Designing a nanobody against a cyanobacterial helix-turn-helix protein

The target is a helix-turn-helix domain protein from Cyanophyceae, the cyanobacteria, and the sequence used here may be one domain of it.

Target sequence: MTFGVIFVKDLYKSVVNKYMGLVRLRIREYAKERGWTIKEVSERSGVVYSTLRTYARSPGLATVDVTALQKLARTFDVMMEDLIEVVEE

Starting nanobody: QVKLEESGGGLVQAGRSLRLSCAASEHLSRFSYIGWFRQAPGKERESVAVIFYRFDVPSYADSVKGRFTISRDNAKKTLYLQMNSLKPEDTAVYYCAAKYRGRRTFDSWGQGTQVTVSS

Backbone model:
Amino acid sequence: MTFGVIFVKDLYKSVVNKYMGLVRLRIREYAKERGWTIKEVSERSGVVYSTLRTYARSPGLATVDVTALQKLARTFDVMMEDLIEVVEE
Amino acid sequence: QVKLEESGGGLVQAGRSLRLSCAASEHLSRFSYIGWFRQAPGKERESVAVIFYRFDVPSYADSVKGRFTISRDNAKKTLYLQMNSLKPEDTAVYYCAAKYRGRRTFDSWGQGTQVTVSS
Repeated sequence: MTFGVIFVKDLYKSVVNKYMGLVRLRIREYAKERGWTIKEVSERSGVVYSTLRTYARSPGLATVDVTALQKLARTFDVMMEDLIEVVEE
Repeated sequence: QVKLEESGGGLVQAGRSLRLSCAASEHLSRFSYIGWFRQAPGKERESVAVIFYRFDVPSYADSVKGRFTISRDNAKKTLYLQMNSLKPEDTAVYYCAAKYRGRRTFDSWGQGTQVTVSS
């Protein structure tokens, strides 16, 4: 049994709404662990470079593309929940 | 491996309420997601309500929004589904299911509890 894509989208939106301004993505951390540049992450994941730069630099996201998150999680070989960080305070 | 045990199902008249419980053999913090699924006869199993445990964020199927509420009691290792304003369309076997942190799928399932809503 697989978890539906629709629920993943709803859950992510709810996290961003609940923690608005405190949600960031661990893109730089996972890239550093693998010795990849942000450009290389873009090439490997298929996420457009400008989008990836925005995601990697943002201290607090208002929105994010769930498809992009899925591509990044697959590329880094991590779970989608591992990619998301809620920054305290 | 967690054991999940559902209870609280039964036969109720439309418009009435039921509360389902799911007792887990481990602390709920072991899961990234835990929630309720249902399967009606002749239909595919569908998600009803799921909690993204780490962020304490629920999500609901459109068909149950405003009527069902998922909640938890961490001390009791118990997940709940409060089902209000029940409709005949809610008739199904309801399953508690969990996804361990680090796993890709919901791989822990209860045996299910029958909910039947009569008109």

The site takes in the target's N-terminal loop, the helical stretch from Val8 to Tyr19, and residues from Asp77 to Val86 near the C-terminus. Numbering runs sequentially along each chain, without an antibody scheme. All structures here are computed, and effects on binding are judged from those models rather than measured.

Each round mutates the best design so far and is compared with it. We begin with a nanobody that has no reliable modelled position on the target.

What happens in round 1, with Phe52Val in the binder's CDR2 loop and Lys99Glu in CDR3?

Prediction: The pair impairs binding in the model and is dropped. One mutation shrinks a hydrophobic side chain and the other reverses a charge. Neither design docks convincingly, so contacts cannot tell us which matters.

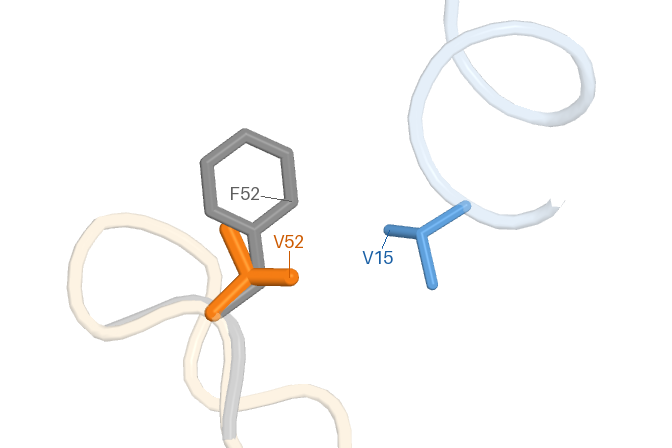
Phe52Val near target Val15, with the old binder laid onto the new pose; in all close-ups the old side chain is gray, the new one orange and target residues blue. Here and below, any dashes link polar atoms that lie close in one sampled model; the text goes by what most predictions agree on, which may be fewer bonds.

Round 2 tries Arg54Leu in CDR2. What comes of trading a positive charge for a hydrocarbon?

Prediction: This is computed to be unfavorable, and we keep the starting design. Leucine lacks arginine's hydrogen-bonding groups, but the placement is uncertain both before and after, so the cause stays open.

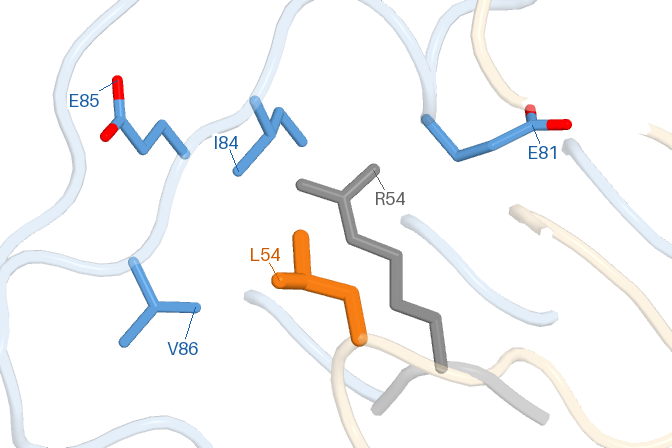
Arg54Leu with target Glu81, Ile84, Glu85 and Val86.

How does Pro58Thr, also in CDR2, fare in round 3?

Prediction: It is predicted to improve binding and is carried forward. The nanobody now settles into a defined position, although Thr58 makes no consistent contact with the target. Proline restricts the backbone and has no amide hydrogen, so replacing it may let CDR2 take a more suitable shape.

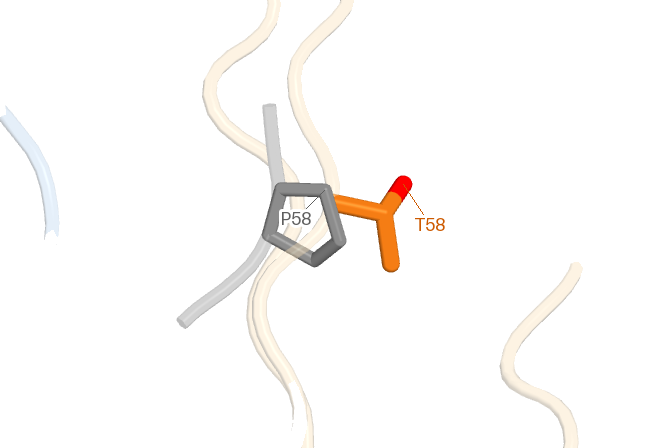
Pro58Thr, with no target residue close enough to draw.

Next door in CDR2, round 4 makes Val57Tyr. What does an aromatic ring do here?

Prediction: The modelled interaction gets weaker, so valine stays. Binder Val57 rests against Ser14, Val15 and Lys18 on the target helix, and with tyrosine the docking becomes uncertain. A compact side chain probably fits against this helix more easily than a long ring.

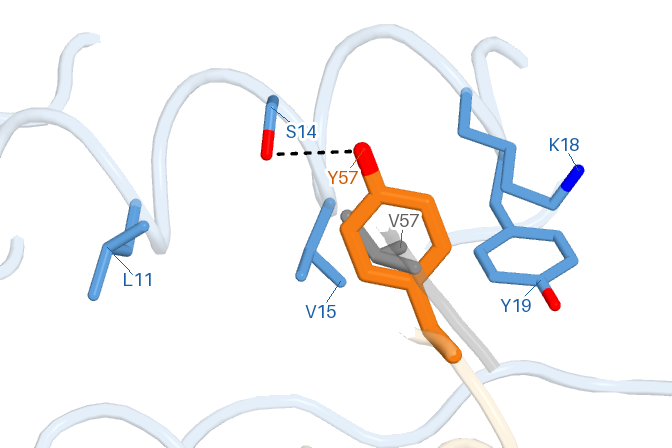
Val57Tyr with target Leu11, Ser14, Val15, Lys18 and Tyr19.

Round 5 removes two positive charges from CDR3 through Lys99Gln and Arg104Tyr. Which way does it go?

Prediction: The pair is computed to be favorable, and both mutations are kept. Binder Lys99 gives up a salt bridge to target Glu81, and Gln99 finds no lasting partner. Position 104 loses its salt bridge to target Asp77, while the tyrosine preserves the contact with Met79.

Elsewhere, binder Ser32 gains a hydrogen bond to Glu81, binder Ser59 meets target Phe7 and Leu11, and binder Arg54 moves away from the like charge of target Arg26. Exposed salt bridges compete with water and often contribute little, so this resettling may outweigh their loss. We cannot credit either mutation separately.

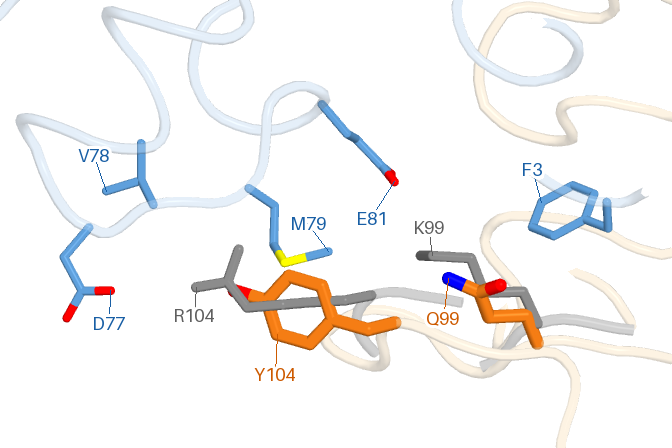
Arg104Tyr and Lys99Gln with target Phe3, Asp77, Val78, Met79 and Glu81.

What about round 6, which combines Thr58Ile in CDR2 with Arg101Thr in CDR3?

Prediction: Together they are predicted to be harmful, and neither is retained. Binder Thr58 only grazes target Leu11, and isoleucine holds no contact. Binder Arg101 forms a salt bridge with target Glu81 that threonine cannot replace.

The binder's Tyr33 gains a hydrogen bond to Glu81, and its Arg54 pairs with target Asp82. However, Arg54 also approaches Arg26 again and loses a hydrogen bond to the target's Ile84 backbone. Binder Phe55 loses its packing against target Tyr19 and its backbone bond to Lys18. These losses plausibly exceed the gains.

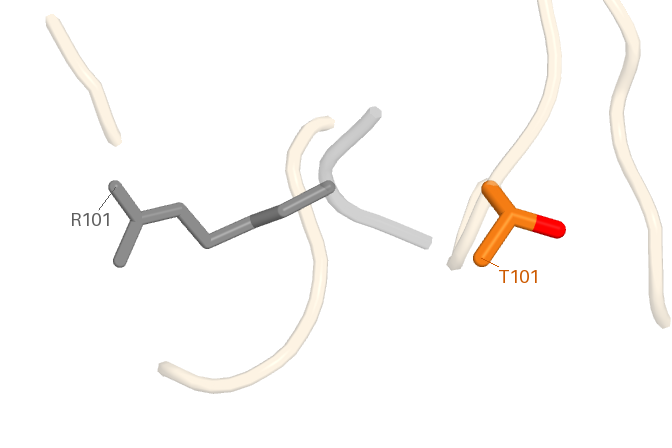
Arg101Thr, with the old binder laid onto the new pose and no target residue close enough to draw.

In round 7, Val57Tyr comes with Ser59Gln. How does CDR2 take two larger side chains?

Prediction: The modelled interaction gets much weaker, and the pair is discarded. Binder Val57 lies on the target helix and Ser59 against target Phe7 and Leu11, whereas the variant has no dependable placement. Crowding is a reasonable guess, but tyrosine was already unfavorable alone in the model, so glutamine's share is unknown.

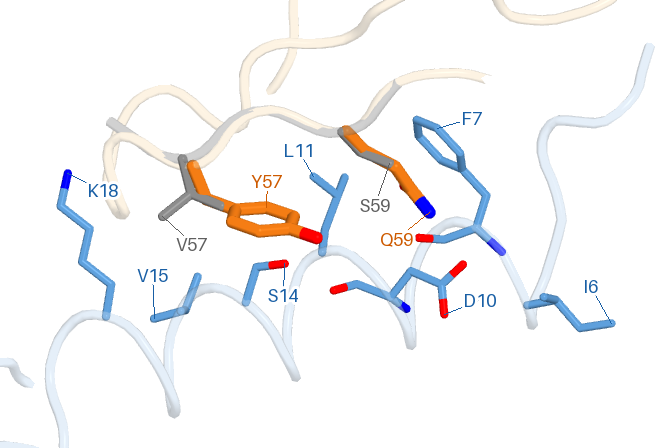
Val57Tyr and Ser59Gln, laid onto the earlier design's pose, with target Phe7, Leu11, Ser14, Val15 and Lys18.

Round 8 pairs Thr58Asp in CDR2 with Arg103Ile in CDR3. What follows from making the binder more negative?

Prediction: This is computed to be highly unfavorable and is set aside. The original residues only brush the target, Thr58 at Leu11 and Arg103 at Met79, yet the variant no longer docks reliably. Such light contacts do not explain the result; loop shape or charge may be involved.

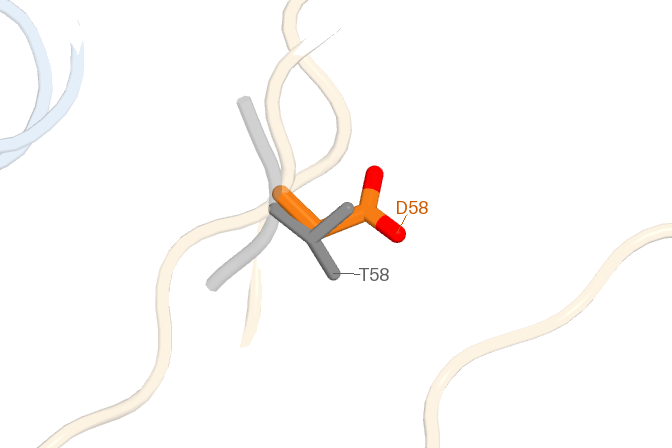
Thr58Asp, with no target residue near enough to show.

What does Phe55Val, in CDR2, do in round 9?

Prediction: It is predicted to impair binding severely, so phenylalanine remains. Binder Phe55 packs against target Val15, Tyr19, Ile84 and Val86, while its backbone hydrogen-bonds to Lys18 and Tyr19. With valine, the model finds no convincing complex. The ring spans a hydrophobic patch between helix and strand that valine is probably too short to cover.

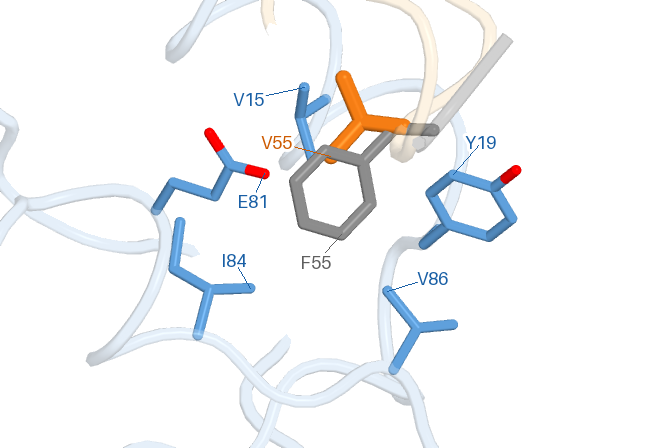
Phe55Val, laid onto the earlier design's pose, with target Val15, Tyr19, Glu81, Ile84 and Val86.

Round 10 brings Tyr33Trp in CDR1 and Phe55Leu in CDR2. How does one larger side chain do alongside one smaller?

Prediction: The combination is predicted to be very harmful and is not kept. Binder Tyr33 sits against target Leu11 and Phe55 covers its hydrophobic patch, but the variant's position is unresolved. Tryptophan might crowd the helix, or leucine might underfill the patch; this round cannot separate the two.

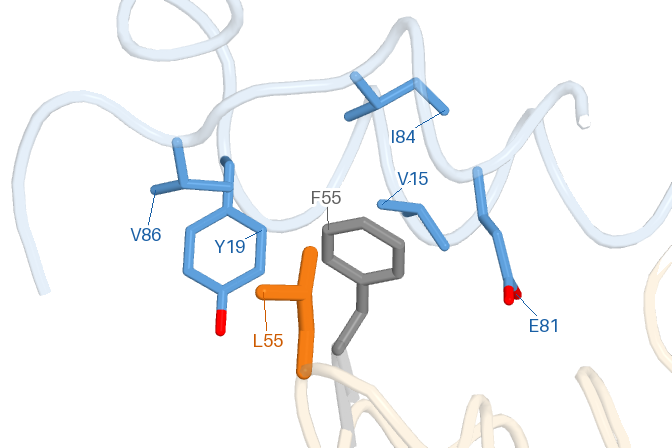
Phe55Leu with target Val15, Tyr19, Glu81, Ile84 and Val86.

And Phe52Leu, in CDR2, for round 11?

Prediction: The modelled interaction gets much stronger, and this becomes the best design so far. Binder Phe52 touches target Leu11, Tyr12, Val15 and Glu81, while leucine keeps only the first two. Its neighbors gain, however: binder Phe55 now reaches Glu81 and Val57 reaches Leu11.

Leucine may preserve the useful hydrophobic contact while letting the loop seat more closely. We cannot conclude that smaller is always better, since valine here, tried only with Lys99Glu, was part of an unfavorable prediction.

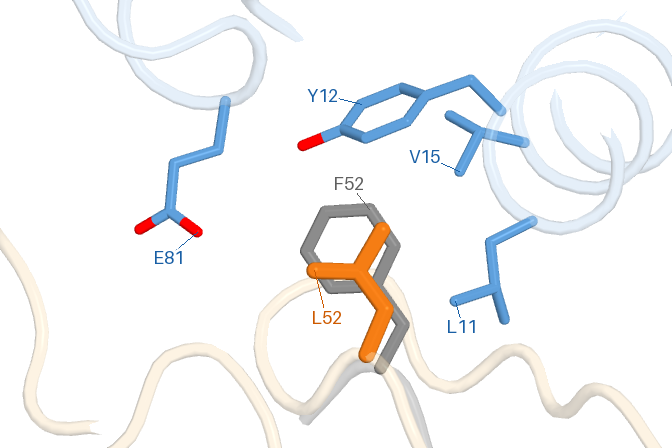
Phe52Leu with target Leu11, Tyr12, Val15 and Glu81.

Round 12 puts a flexible hydrophobic side chain into CDR2 with Ser59Met. What is the effect?

Prediction: It is computed to be strongly unfavorable, and serine stays. Binder Ser59 lies against target Leu11, and methionine leaves the docking in doubt. Although methionine suits leucine chemically, there may be little room here, which would also fit the variant carrying glutamine.

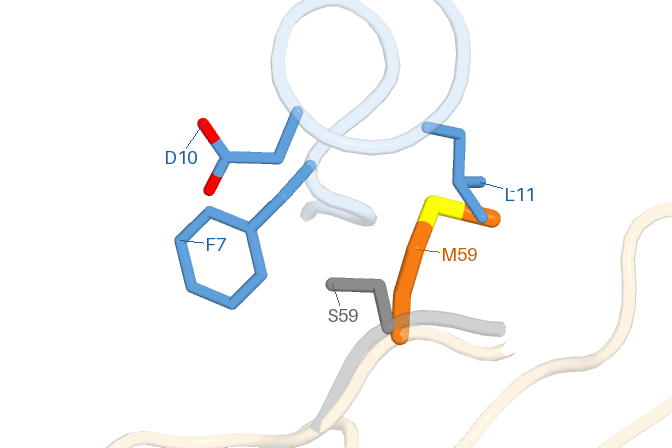
Ser59Met, laid onto the earlier design's pose, with target Phe7, Asp10 and Leu11.

How do Phe55Met in CDR2 and Tyr104Phe in CDR3 behave in round 13?

Prediction: They are predicted to impair binding and are left behind. Binder Met55 still touches target Val15, Glu81 and Ile84, but loses the packing against Tyr19 and Val86 and the backbone bond to Lys18. Binder Phe104 does not maintain tyrosine's contact with target Met79. Binder Arg54 also trades hydrogen bonds to the backbone of Glu81 and Ile84 for a salt bridge to Glu81. Both mutated positions lose contacts, so either could contribute.

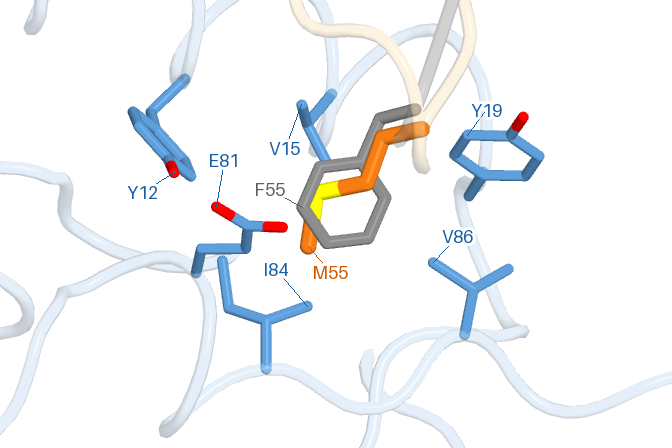
Phe55Met with target Tyr12, Val15, Tyr19, Glu81, Ile84 and Val86.

Round 14 turns to CDR1 with Arg30Ser. What difference does it make?

Prediction: The mutation is predicted to be harmless, with no clear benefit, so we keep arginine. Neither side chain engages the target consistently, which probably explains the tolerance.

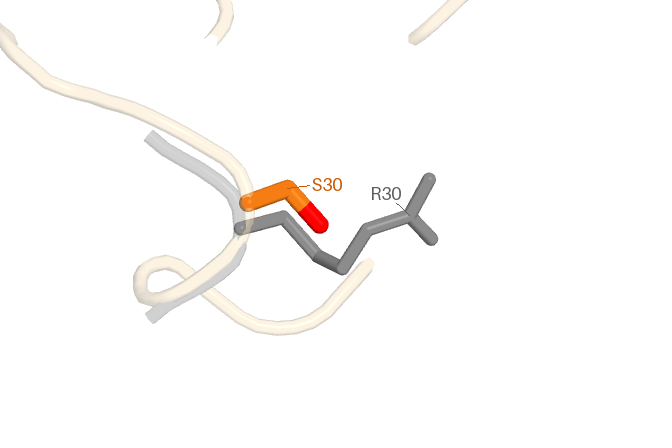
Arg30Ser, with no target residue within drawing range.

What if round 15 trims a CDR3 side chain with Phe106Ala?

Prediction: The modelled interaction gets far weaker, and the mutation is dropped. Binder Phe106 packs against Ile6 in the target's N-terminal loop, which alanine fails to hold. Binder Tyr33 also loses target Leu11, and Tyr104 loses Met79. The ring thus seems to support the surrounding interface as well as making its own contact.

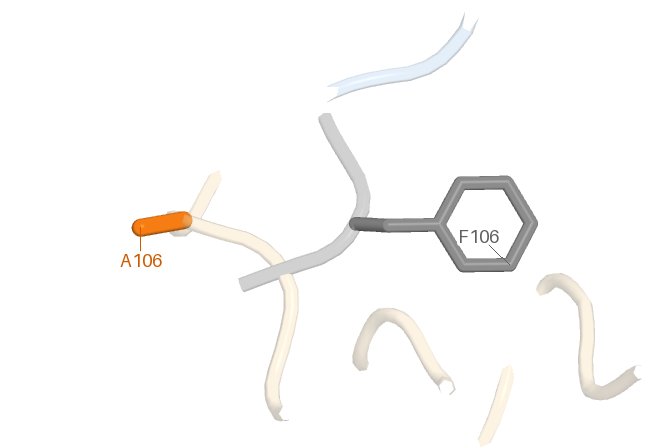
Phe106Ala, with the old binder laid onto the new pose and no target residue close enough to draw.

Round 16 makes Phe55Leu by itself. How does it do without Tyr33Trp?

Prediction: It is predicted to be very harmful, so Phe55 stays. Leucine retains target Val15 and Ile84 and the backbone bond to Tyr19, but loses packing against Tyr19, Glu81 and Val86 and the backbone bond to Lys18. A new salt bridge from binder Arg54 to Glu81 does not compensate. Taken with valine and methionine, this suggests that the patch needs a ring's breadth as well as hydrophobicity.

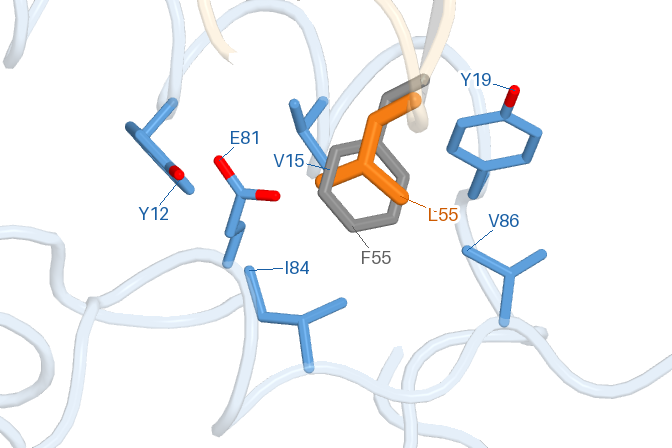
Phe55Leu with target Tyr12, Val15, Tyr19, Glu81, Ile84 and Val86.

What does Arg101Ser, in CDR3, bring in round 17?

Prediction: It is computed to be unfavorable, and arginine is retained. The salt bridge from binder Arg101 to target Glu81 dwindles to a glancing touch with serine. As with threonine earlier, a short neutral side chain loses the pairing, so this charge seems useful.

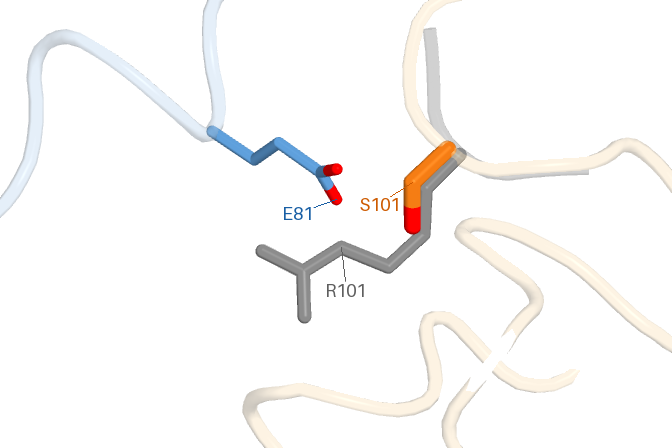
Arg101Ser with target Glu81.

In round 18, Gly102Arg adds a positive charge to CDR3. Where does that leave us?

Prediction: The modelled interaction is essentially unchanged, and glycine stays. Binder Gly102 skims target Met79, while arginine skims both Met79 and Asp82 without forming a salt bridge. Mere proximity to an acidic residue appears to add little.

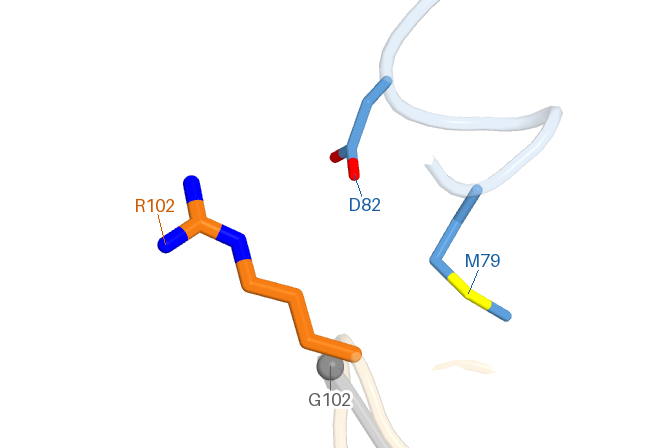
Gly102Arg with target Met79 and Asp82.

The best design overall is the one from round 11, carrying Phe52Leu, Pro58Thr, Lys99Gln and Arg104Tyr. It is predicted to bind far better than the start, and its interface is modelled with confidence.

Final sequence: QVKLEESGGGLVQAGRSLRLSCAASEHLSRFSYIGWFRQAPGKERESVAVILYRFDVTSYADSVKGRFTISRDNAKKTLYLQMNSLKPEDTAVYYCAAQYRGRYTFDSWGQGTQVTVSS

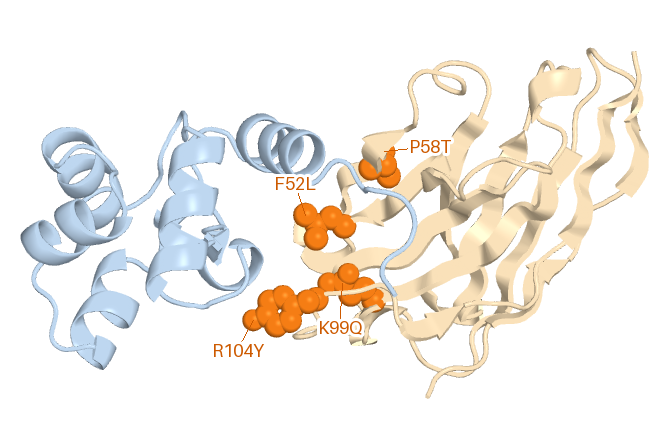
The whole final complex, with the target pale blue, the binder pale orange and side chains that differ from the start as orange spheres.

So what does this target want from a binder? The predictions favor a largely hydrophobic interface centered on CDR2. Binder Phe55 covers target Val15, Tyr19, Ile84 and Val86, while Leu52, compact Val57 and small Ser59 fit along the helix around Leu11. Threonine is favored over proline at position 58. In CDR3, Phe106 meets target Ile6 and Tyr104 meets Met79. Binder Tyr33 and Val50 also contact Ile6, and framework residues Phe37, Ser47 and Trp109 engage the N-terminal loop, though none of these was tested alone.

Among polar contacts, the favored design pairs binder Arg101 and Ser32 with target Glu81, and binder Asp56 with Lys18. Its Arg54 hydrogen-bonds to the target backbone at Glu81 and Ile84, despite lying near Arg26. The predictions argue against shrinking the rings at 55 and 106, adding bulk at 57 or 59, and removing the charge at 101, while the changes tried at 30 and 102 make little difference.